# Shaping a minibinder against a rat lipocalin-family protein

The target is a lipocalin/cytosolic fatty-acid binding domain-containing protein from Rattus norvegicus.

Target sequence: MMVSNMDGGDLYVKIKIWVTGYCYNIEVHLRKTNEPLKYTALKGTSVIYIVKIPVKDHCIFFCEGKRHRKRYCKAKLVGRDSKDNPEAMEEFKKFVKSKGLRLEYIIVPERREHC

The site spans several β-strands and the neighbouring helices and loops. A 69-residue minibinder engages it with strands, loops and a C-terminal helix.

Starting binder sequence: LRVAYAAENPFNPYYVNALQDEDGNIFYLVDARREGDEIVLEYESKDGKKLTFRFTEKELKNFIARASQ

In silico complex, binder last:
Amino acid sequence: MMVSNMDGGDLYVKIKIWVTGYCYNIEVHLRKTNEPLKYTALKGTSVIYIVKIPVKDHCIFFCEGKRHRKRYCKAKLVGRDSKDNPEAMEEFKKFVKSKGLRLEYIIVPERREHC
Amino acid sequence: LRVAYAAENPFNPYYVNALQDEDGNIFYLVDARREGDEIVLEYESKDGKKLTFRFTEKELKNFIARASQ
């Protein structure tokens, strides 16, 4: 996952994934709001918060929105490098609990070197 | 890079609605179904190109976790 600034402080998120022998890209434009560390995507239907944690080079992306009158939310622990960080994981677990998300639903994806 | 992911519905493939290949073709998710012990995701481009993924449950979890924004 690569995050880059755009004019006016917007964020441009690029994700590369390897699936069955090929690399694919996923790109999301996060539009800055008047609140620091708060962004919108998908024509304002999703709100994304960058949540700081007391672990260097890590943060949490917390996304929430509504689709068909149904609220959803999700959280990602994001780090500058791909190494596991137990302290960051503990902070992430605390955050997940505080939002009512289930700890057993935490997924740690396998690192792949293909992309 | 993403290290971990949590969601109320960690198996929702519509969290990854669009993909772009290295040639610049953009594919949109048009179907998600279960076939036996696999989950099949079908994507289509505007010009009718098709892209099909077959995942075990574990593979789908990893796909969603890596690809979800």

The binder's first strand and flanking loops hydrogen-bond to the target backbone from Cys73 to Gly79 and at Ile107. Its second strand pairs with target Asn25, while hydrophobic side chains cover target Ile17, Val19 and Tyr24.

All structures and binding effects here are computed, not measured. Each mutant is built on and compared with the baseline, the best design so far.

## 1. V3I + F53L + R66K

Binder Val3 pairs with target Leu77, Phe53 covers target Val19 and Tyr24, and Arg66 touches target Ile17, Pro109, Glu110 and Arg112. Predicted binding deteriorates after these mutations. No reliable complex emerges, so lost aromatic packing is only one possible cause.

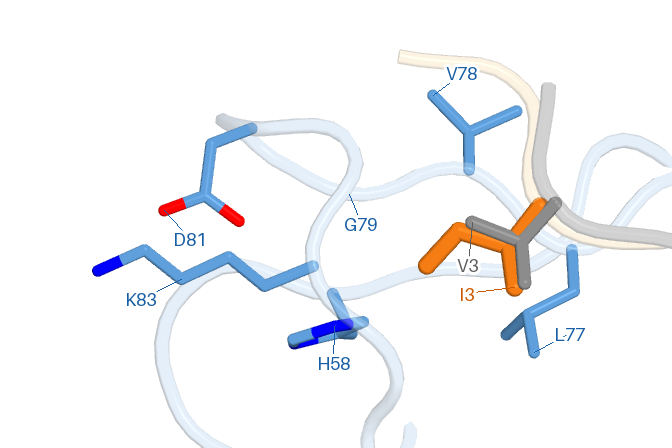
V3I near target Leu77, Val78 and Gly79, with the old side chain gray, the new one orange and target residues blue. In every panel, a dashed line is a polar contact in that particular model; the discussion ignores those that don't recur across predictions.

## 2. A6V + A18Y

Binder Ala6, in the first strand, faces target Phe92, Val96 and Ile106, while Ala18, in the second, only grazes target Ile26. With both mutations, the binder is predicted to bind more tightly, and this becomes the baseline.

Val6 keeps its backbone bond to target Ala75 and adds packing against Ala75, Leu101 and Tyr105. Tyr18 hydrogen-bonds to the backbone of target Glu27. A better-filled hydrophobic pocket, the new bond or both could explain the gain.

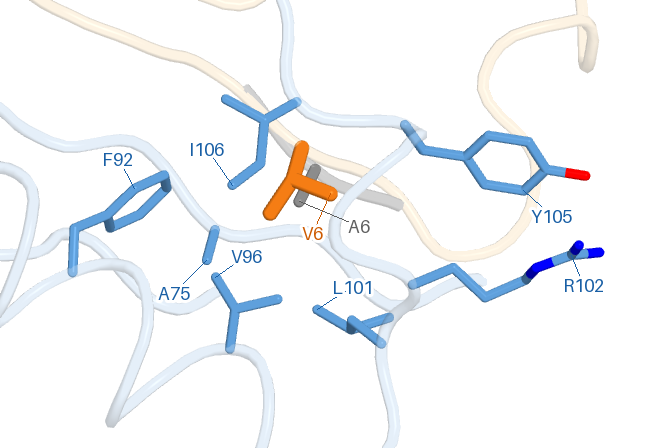
A6V among target Ala75, Phe92, Val96 and Ile106.

## 3. Q20Y + F55H

Binder Gln20 pairs with the backbone of target Asn25, and Phe55 rests on target Val19. Under these mutations, the modelled interface becomes much weaker. The binder's placement is uncertain, but polar histidine may be a poor partner for valine.

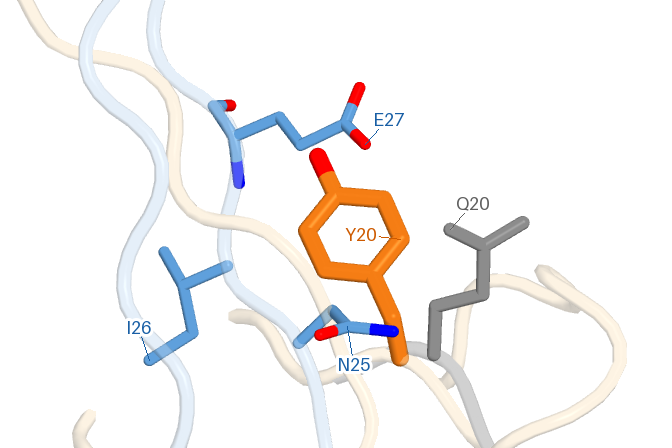
Q20Y, overlaid on the baseline pose, near target Asn25, Ile26 and Glu27.

## 4. Y15L + F63V

Binder Tyr15, in a loop, lies against target Tyr72 and Lys74, and helical Phe63 covers target Ile17 and Val19. Next to the baseline, this mutant is predicted to bind far worse. It finds no dependable orientation, perhaps because valine has less reach than phenylalanine and suits helices less well.

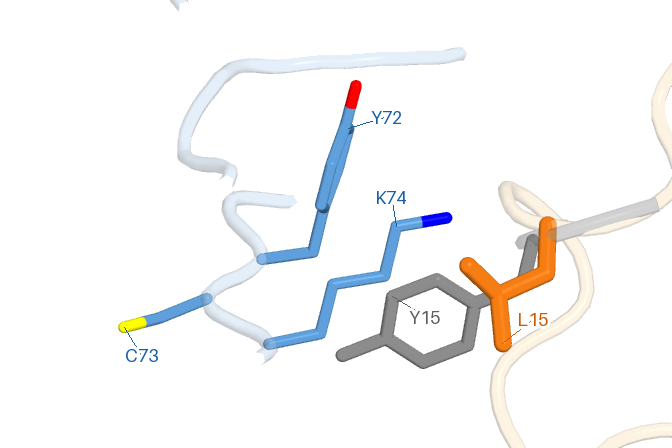
Y15L, overlaid on the baseline pose, beside target Tyr72, Cys73 and Lys74.

## 5. E8P + N12P

Binder Glu8 pairs with target Cys73 and touches Leu101, whereas binder Asn12 has no lasting contact. Computed binding is far worse than the baseline's, and the complex is poorly defined. Proline lacks an amide hydrogen and restricts the backbone, so it may disrupt pairing at position 8.

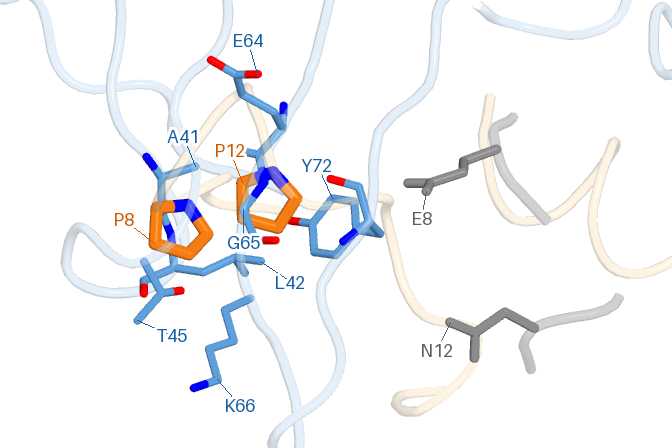
E8P + N12P, overlaid on the baseline pose, with target Leu42, Lys66 and Tyr72.

## 6. E8R + K61L + R66Q

Binder Glu8 pairs with target Cys73. In the binder's helix, Lys61 leans on target Ile107 and Arg66 bonds to the backbone of target Glu110. Predicted binding deteriorates sharply. There are no trustworthy contacts to explain why.

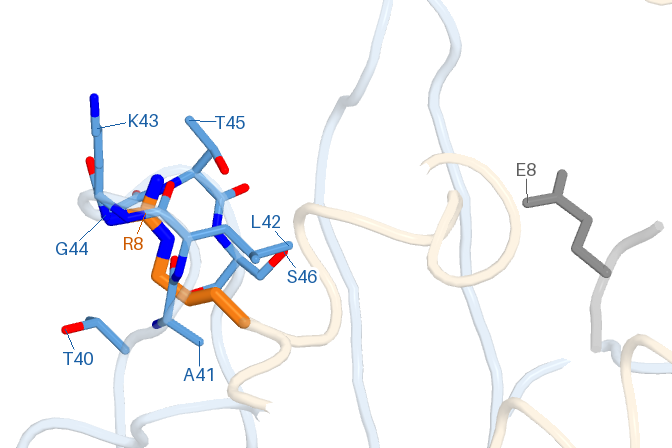
E8R, overlaid on the baseline pose, with target Thr40 through Ser46.

## 7. V3F + A4M

Binder Val3 and Ala4 both bond to the backbone of target Leu77, and Ala4 touches target Phe92. Once mutated, the binder is expected to bind much more loosely. Its position is unresolved, but two larger side chains could crowd the paired backbones.

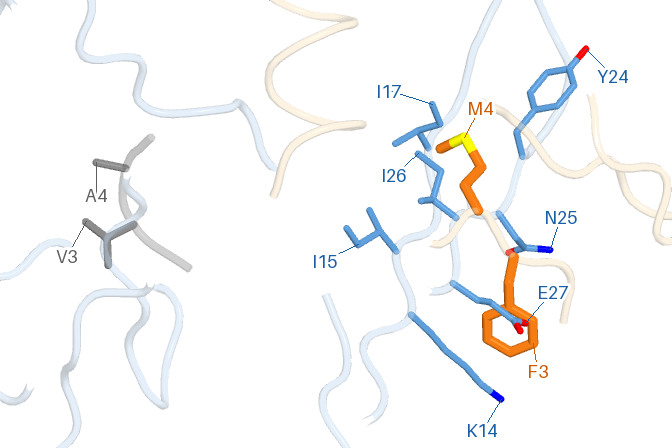
V3F + A4M, overlaid on the baseline pose, with target Ile15, Ile17 and Tyr24.

## 8. Y5L + R66E

Binder Tyr5 lies along target Lys74 and pairs with Ile107, while binder Arg66 bonds to target Glu110. The predicted interface becomes much weaker, with no convincing bound arrangement. Losing the ring or bringing another negative charge near Glu110 might be responsible.

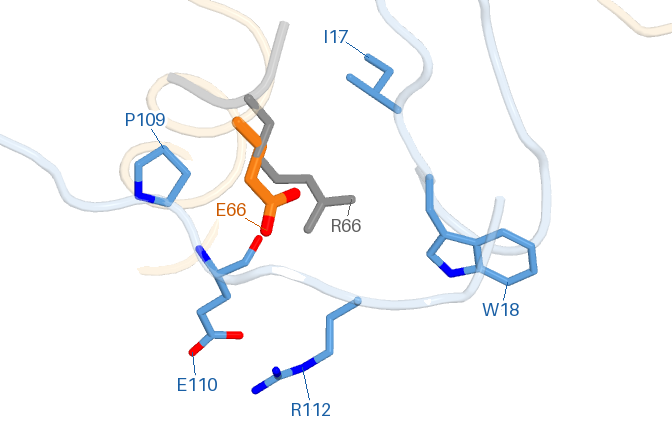
R66E, overlaid on the baseline pose, near target Pro109, Glu110 and Arg112.

## 9. V3F + F53W

Binder Val3 contacts target Leu77, and Phe53 spans target Val19 and Tyr24. Against the baseline, this mutant is computed to bind far worse. It cannot be placed reliably, and excess bulk at either site is a plausible cause.

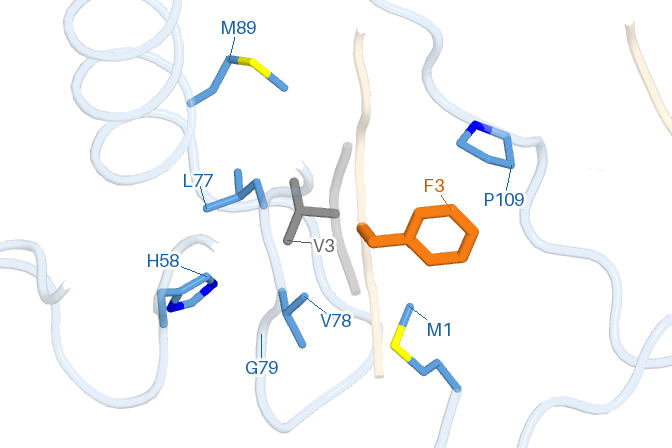
V3F with target Leu77, Met89 and Pro109.

## 10. A4G + E8L

Binder Ala4 and Glu8 pair with target Leu77 and Cys73 and touch target Phe92 and Leu101, respectively. Predicted binding falls far below the baseline's. The geometry is uncertain, though glycine removes a packing methyl group and may loosen the strand.

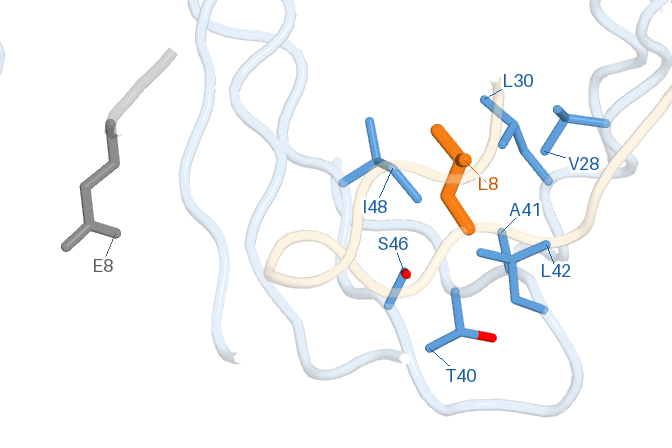
E8L, overlaid on the baseline pose, with target Val28, Leu42 and Ile48.

## 11. L1M + Q69I

The binder's terminal residues, Leu1 and Gln69, hydrogen-bond through their backbones to target Gly79 and Lys76, respectively. Modelled binding deteriorates.

Ile69 reaches target Val28 and Leu42, but the binder shifts and Met1 only skims the surface. Binder Val3 loses target Leu77, and binder Tyr5 leaves target Lys74. These losses probably outweigh the new packing.

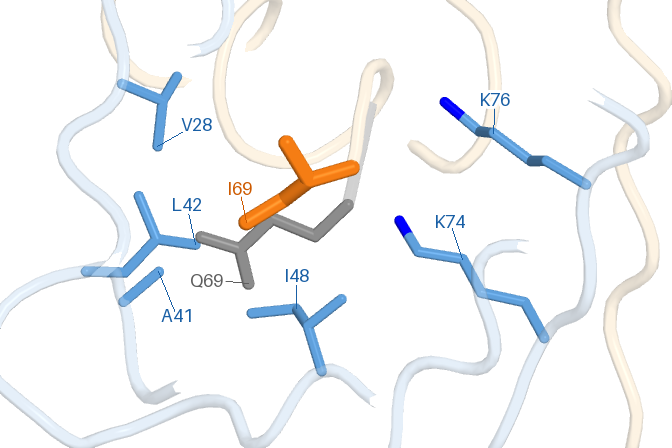
Q69I near target Val28, Leu42 and Lys76, with the baseline overlaid on the new pose.

## 12. Y5F + L51S + K61A + A67F

Binder Tyr5, Leu51, Lys61 and Ala67 sit against target Lys74, Tyr24, Ile107 and Ile17, respectively. With these mutations, the binder is predicted to hold the target much more loosely. No clear complex results. Serine may give up hydrophobic contact, or Phe67 may be too large.

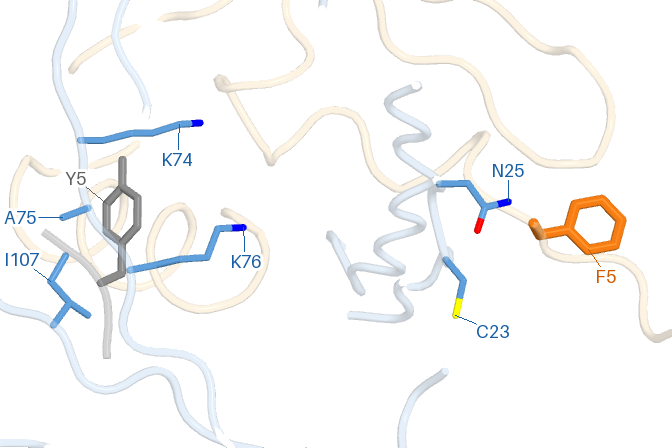
Y5F, overlaid on the baseline pose, near target Lys74, Lys76 and Ile107.

## 13. L19W + Q69I

Binder Leu19 nestles against target Tyr24 and Ile26, and Gln69 bonds to target Lys76. Under this pair, the computed interface becomes weaker.

Trp19 has no stable contact, suggesting it does not fit leucine's space. Ile69 again meets target Val28 and Leu42, and again the binder shifts and sheds N-terminal contacts, so either mutation may contribute.

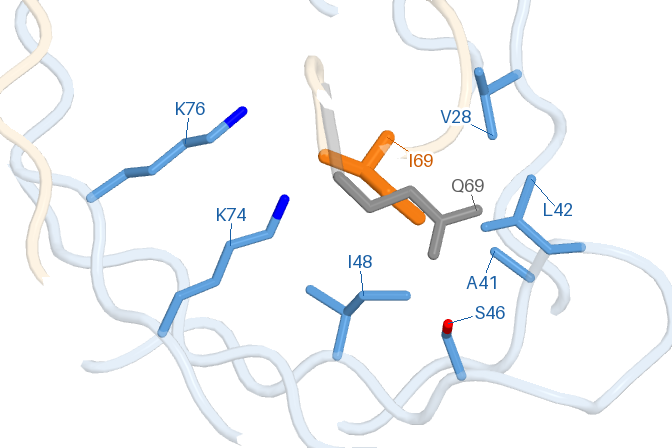
Q69I with target Val28, Leu42 and Ile48, the baseline overlaid on the new pose.

## 14. N17P + R66Q

Binder Asn17, in a loop, brushes target Arg67, while Arg66 bonds to the backbone of target Glu110. Next to the baseline, this mutant is predicted to bind better, and both mutations are carried forward.

Pro17 settles against target Arg67, and Gln66 touches target Ile17 and bonds to the backbone of target Trp18. Proline may steady the loop, and glutamine may ease repulsion near target Arg112.

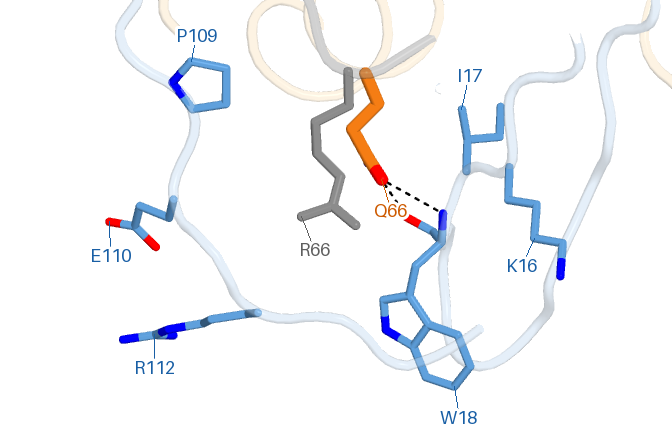
R66Q among target Ile17, Trp18, Glu110 and Arg112.

## 15. F55G + A67S

Binder Phe55 and Ala67 cover target Val19 and Ile17, respectively. Expected binding is far worse than the baseline's. No credible placement is found, but removing a ring and adding a hydroxyl would plausibly spoil this hydrophobic patch.

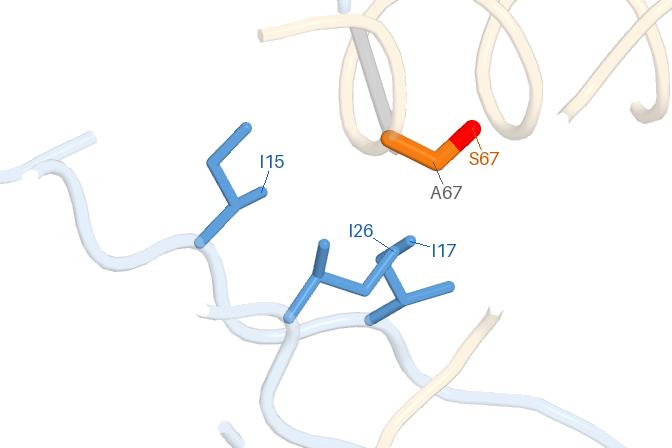
A67S beside target Ile15, Ile17 and Ile26.

## 16. V6Y + E8A + Y15M

Binder Val6 fills the pocket by target Val96 and Ile106. Binder Glu8 and Tyr15 both bond to target Cys73, and Tyr15 also touches target Tyr72 and Lys74. Predicted binding deteriorates greatly, leaving the complex ill-defined. Tyrosine may overfill the pocket, though the other mutations could contribute.

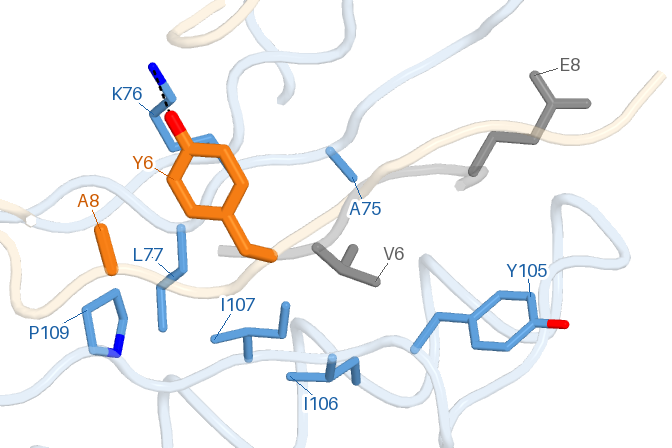
V6Y + E8A with target Ala75, Tyr105 and Ile106.

## 17. Y15V + D21A + Q69V

Binder Tyr15 contacts target Tyr72 through Lys74, Asp21 rests on target Tyr24, and Gln69 now scarcely reaches target Ile15. With these mutations, the binder is predicted to bind more tightly, giving a new baseline.

Val15 and Ala21 retain their packing partners, and Val69 meets target Val28. Binder Ala65 and Ser68 gain hydrogen bonds to target Lys76 and Lys74, although binder Gln66 loses target Ile17 and Trp18. Compact nonpolar side chains may suit these surfaces, but their separate effects are unknown.

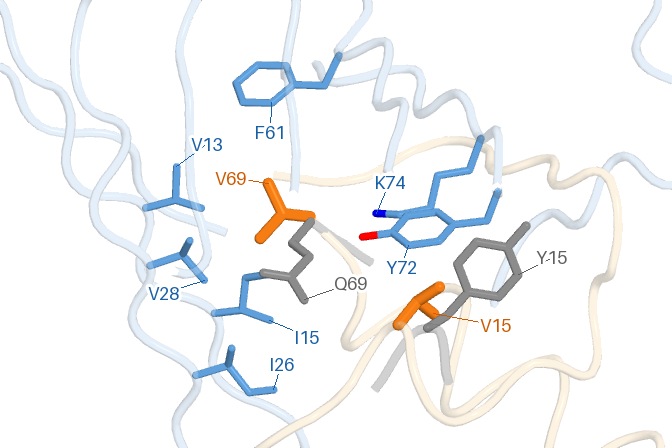
Y15V + Q69V with target Val28, Phe61, Tyr72 and Lys74.

## 18. V3S + E8R + Q20R + K61L

Binder Val3, Glu8 and Gln20 pair with target Leu77, Cys73 and Asn25, respectively, and Lys61 touches target Ile107. The modelled interface becomes stronger, and this mutant becomes the baseline.

Arg8 and Arg20 keep the backbone pairing, Leu61 stays on target Ile107, and Ser3 largely lets go. Salt bridges form from binder Arg20 to target Glu27 and from binder Arg2 to target Asp84, which may explain the gain. E8R, K61L and R66Q fared badly together in mutant 6 yet are all present here, so their effect appears to depend on context.

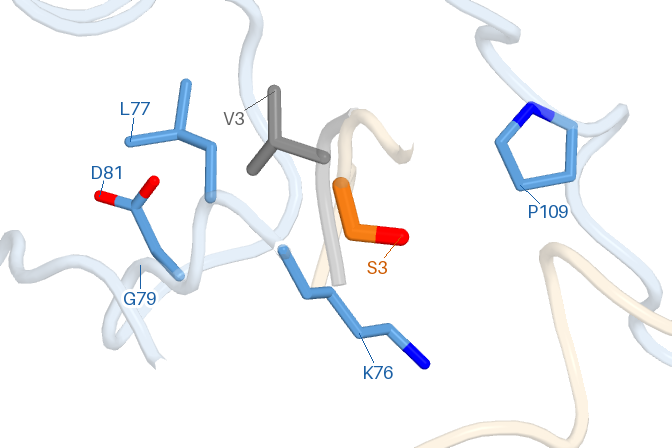
V3S near target Lys76, Leu77 and Pro109.

## 19. A7K + F53P

Binder Ala7 touches target Lys74, and Phe53 covers target Val19 and Tyr24. Compared with the baseline, this mutant is predicted to bind worse.

Lys7 pairs with target Cys73, while binder Ala4 and Val6 lose some packing, suggesting a slipped strand. Pro53 keeps target Val19 but loses Tyr24, and may distort its own strand.

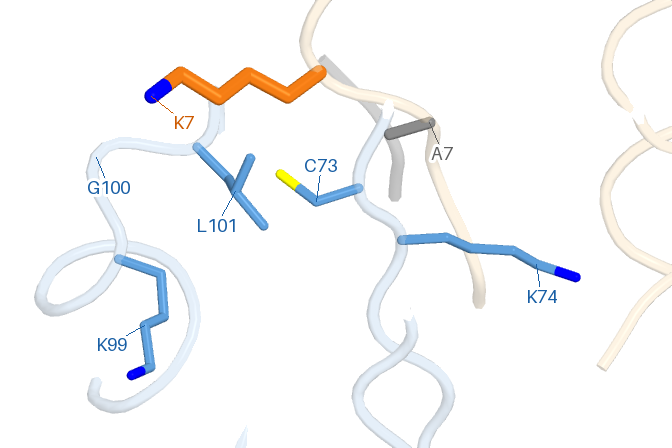
A7K near target Cys73, Lys74 and Leu101.

## What this target wants from a binder

Mutant 18 is the best design overall, predicted to bind far better than the start. It carries V3S + A6V + E8R + Y15V + N17P + A18Y + Q20R + D21A + K61L + R66Q + Q69V.

Final binder sequence: LRSAYVARNPFNPYVVPYLRAEDGNIFYLVDARREGDEIVLEYESKDGKKLTFRFTEKELLNFIAQASV

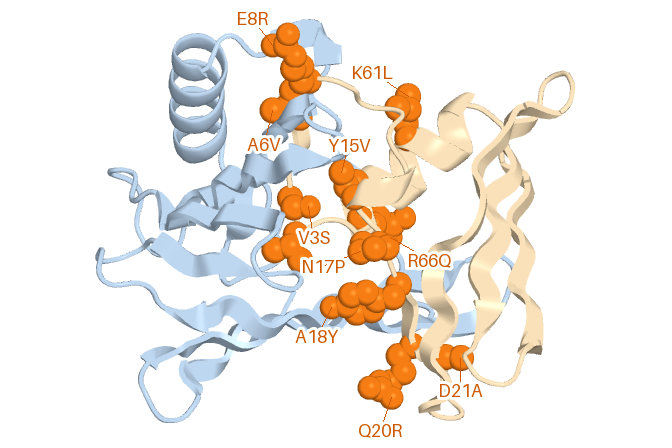
The final complex, with the target pale blue, the binder pale orange and side chains that differ from the start as orange spheres.

The predictions favor intact backbone pairing from binder positions 4, 5, 6 and 8 to target Leu77, Ile107, Ala75 and Cys73. Along this stretch they prefer alanine at 4 and 7, tyrosine at 5 and a pocket-filling valine at 6. In the second strand, binder Tyr18 and Arg20 offer target Glu27 a hydrogen bond and a complementary charge.

They also favor hydrophobic cover over target Ile17, Val19, Tyr24 and Ile26, supplied by binder Leu19, Ala21, Leu51, Phe53, Phe55, Phe63 and Ala67. Around this core, the preferred binder has valine at 15 and 69, proline at 17, leucine at 61 and neutral glutamine at 66.

The predictions argue against extra bulk at binder positions 3, 4, 19 and 67, an aromatic ring at 6, isoleucine at 69, replacing the interface phenylalanines, and glycine or proline where backbones pair. Because every mutant combines mutations, these single-position preferences remain inferences.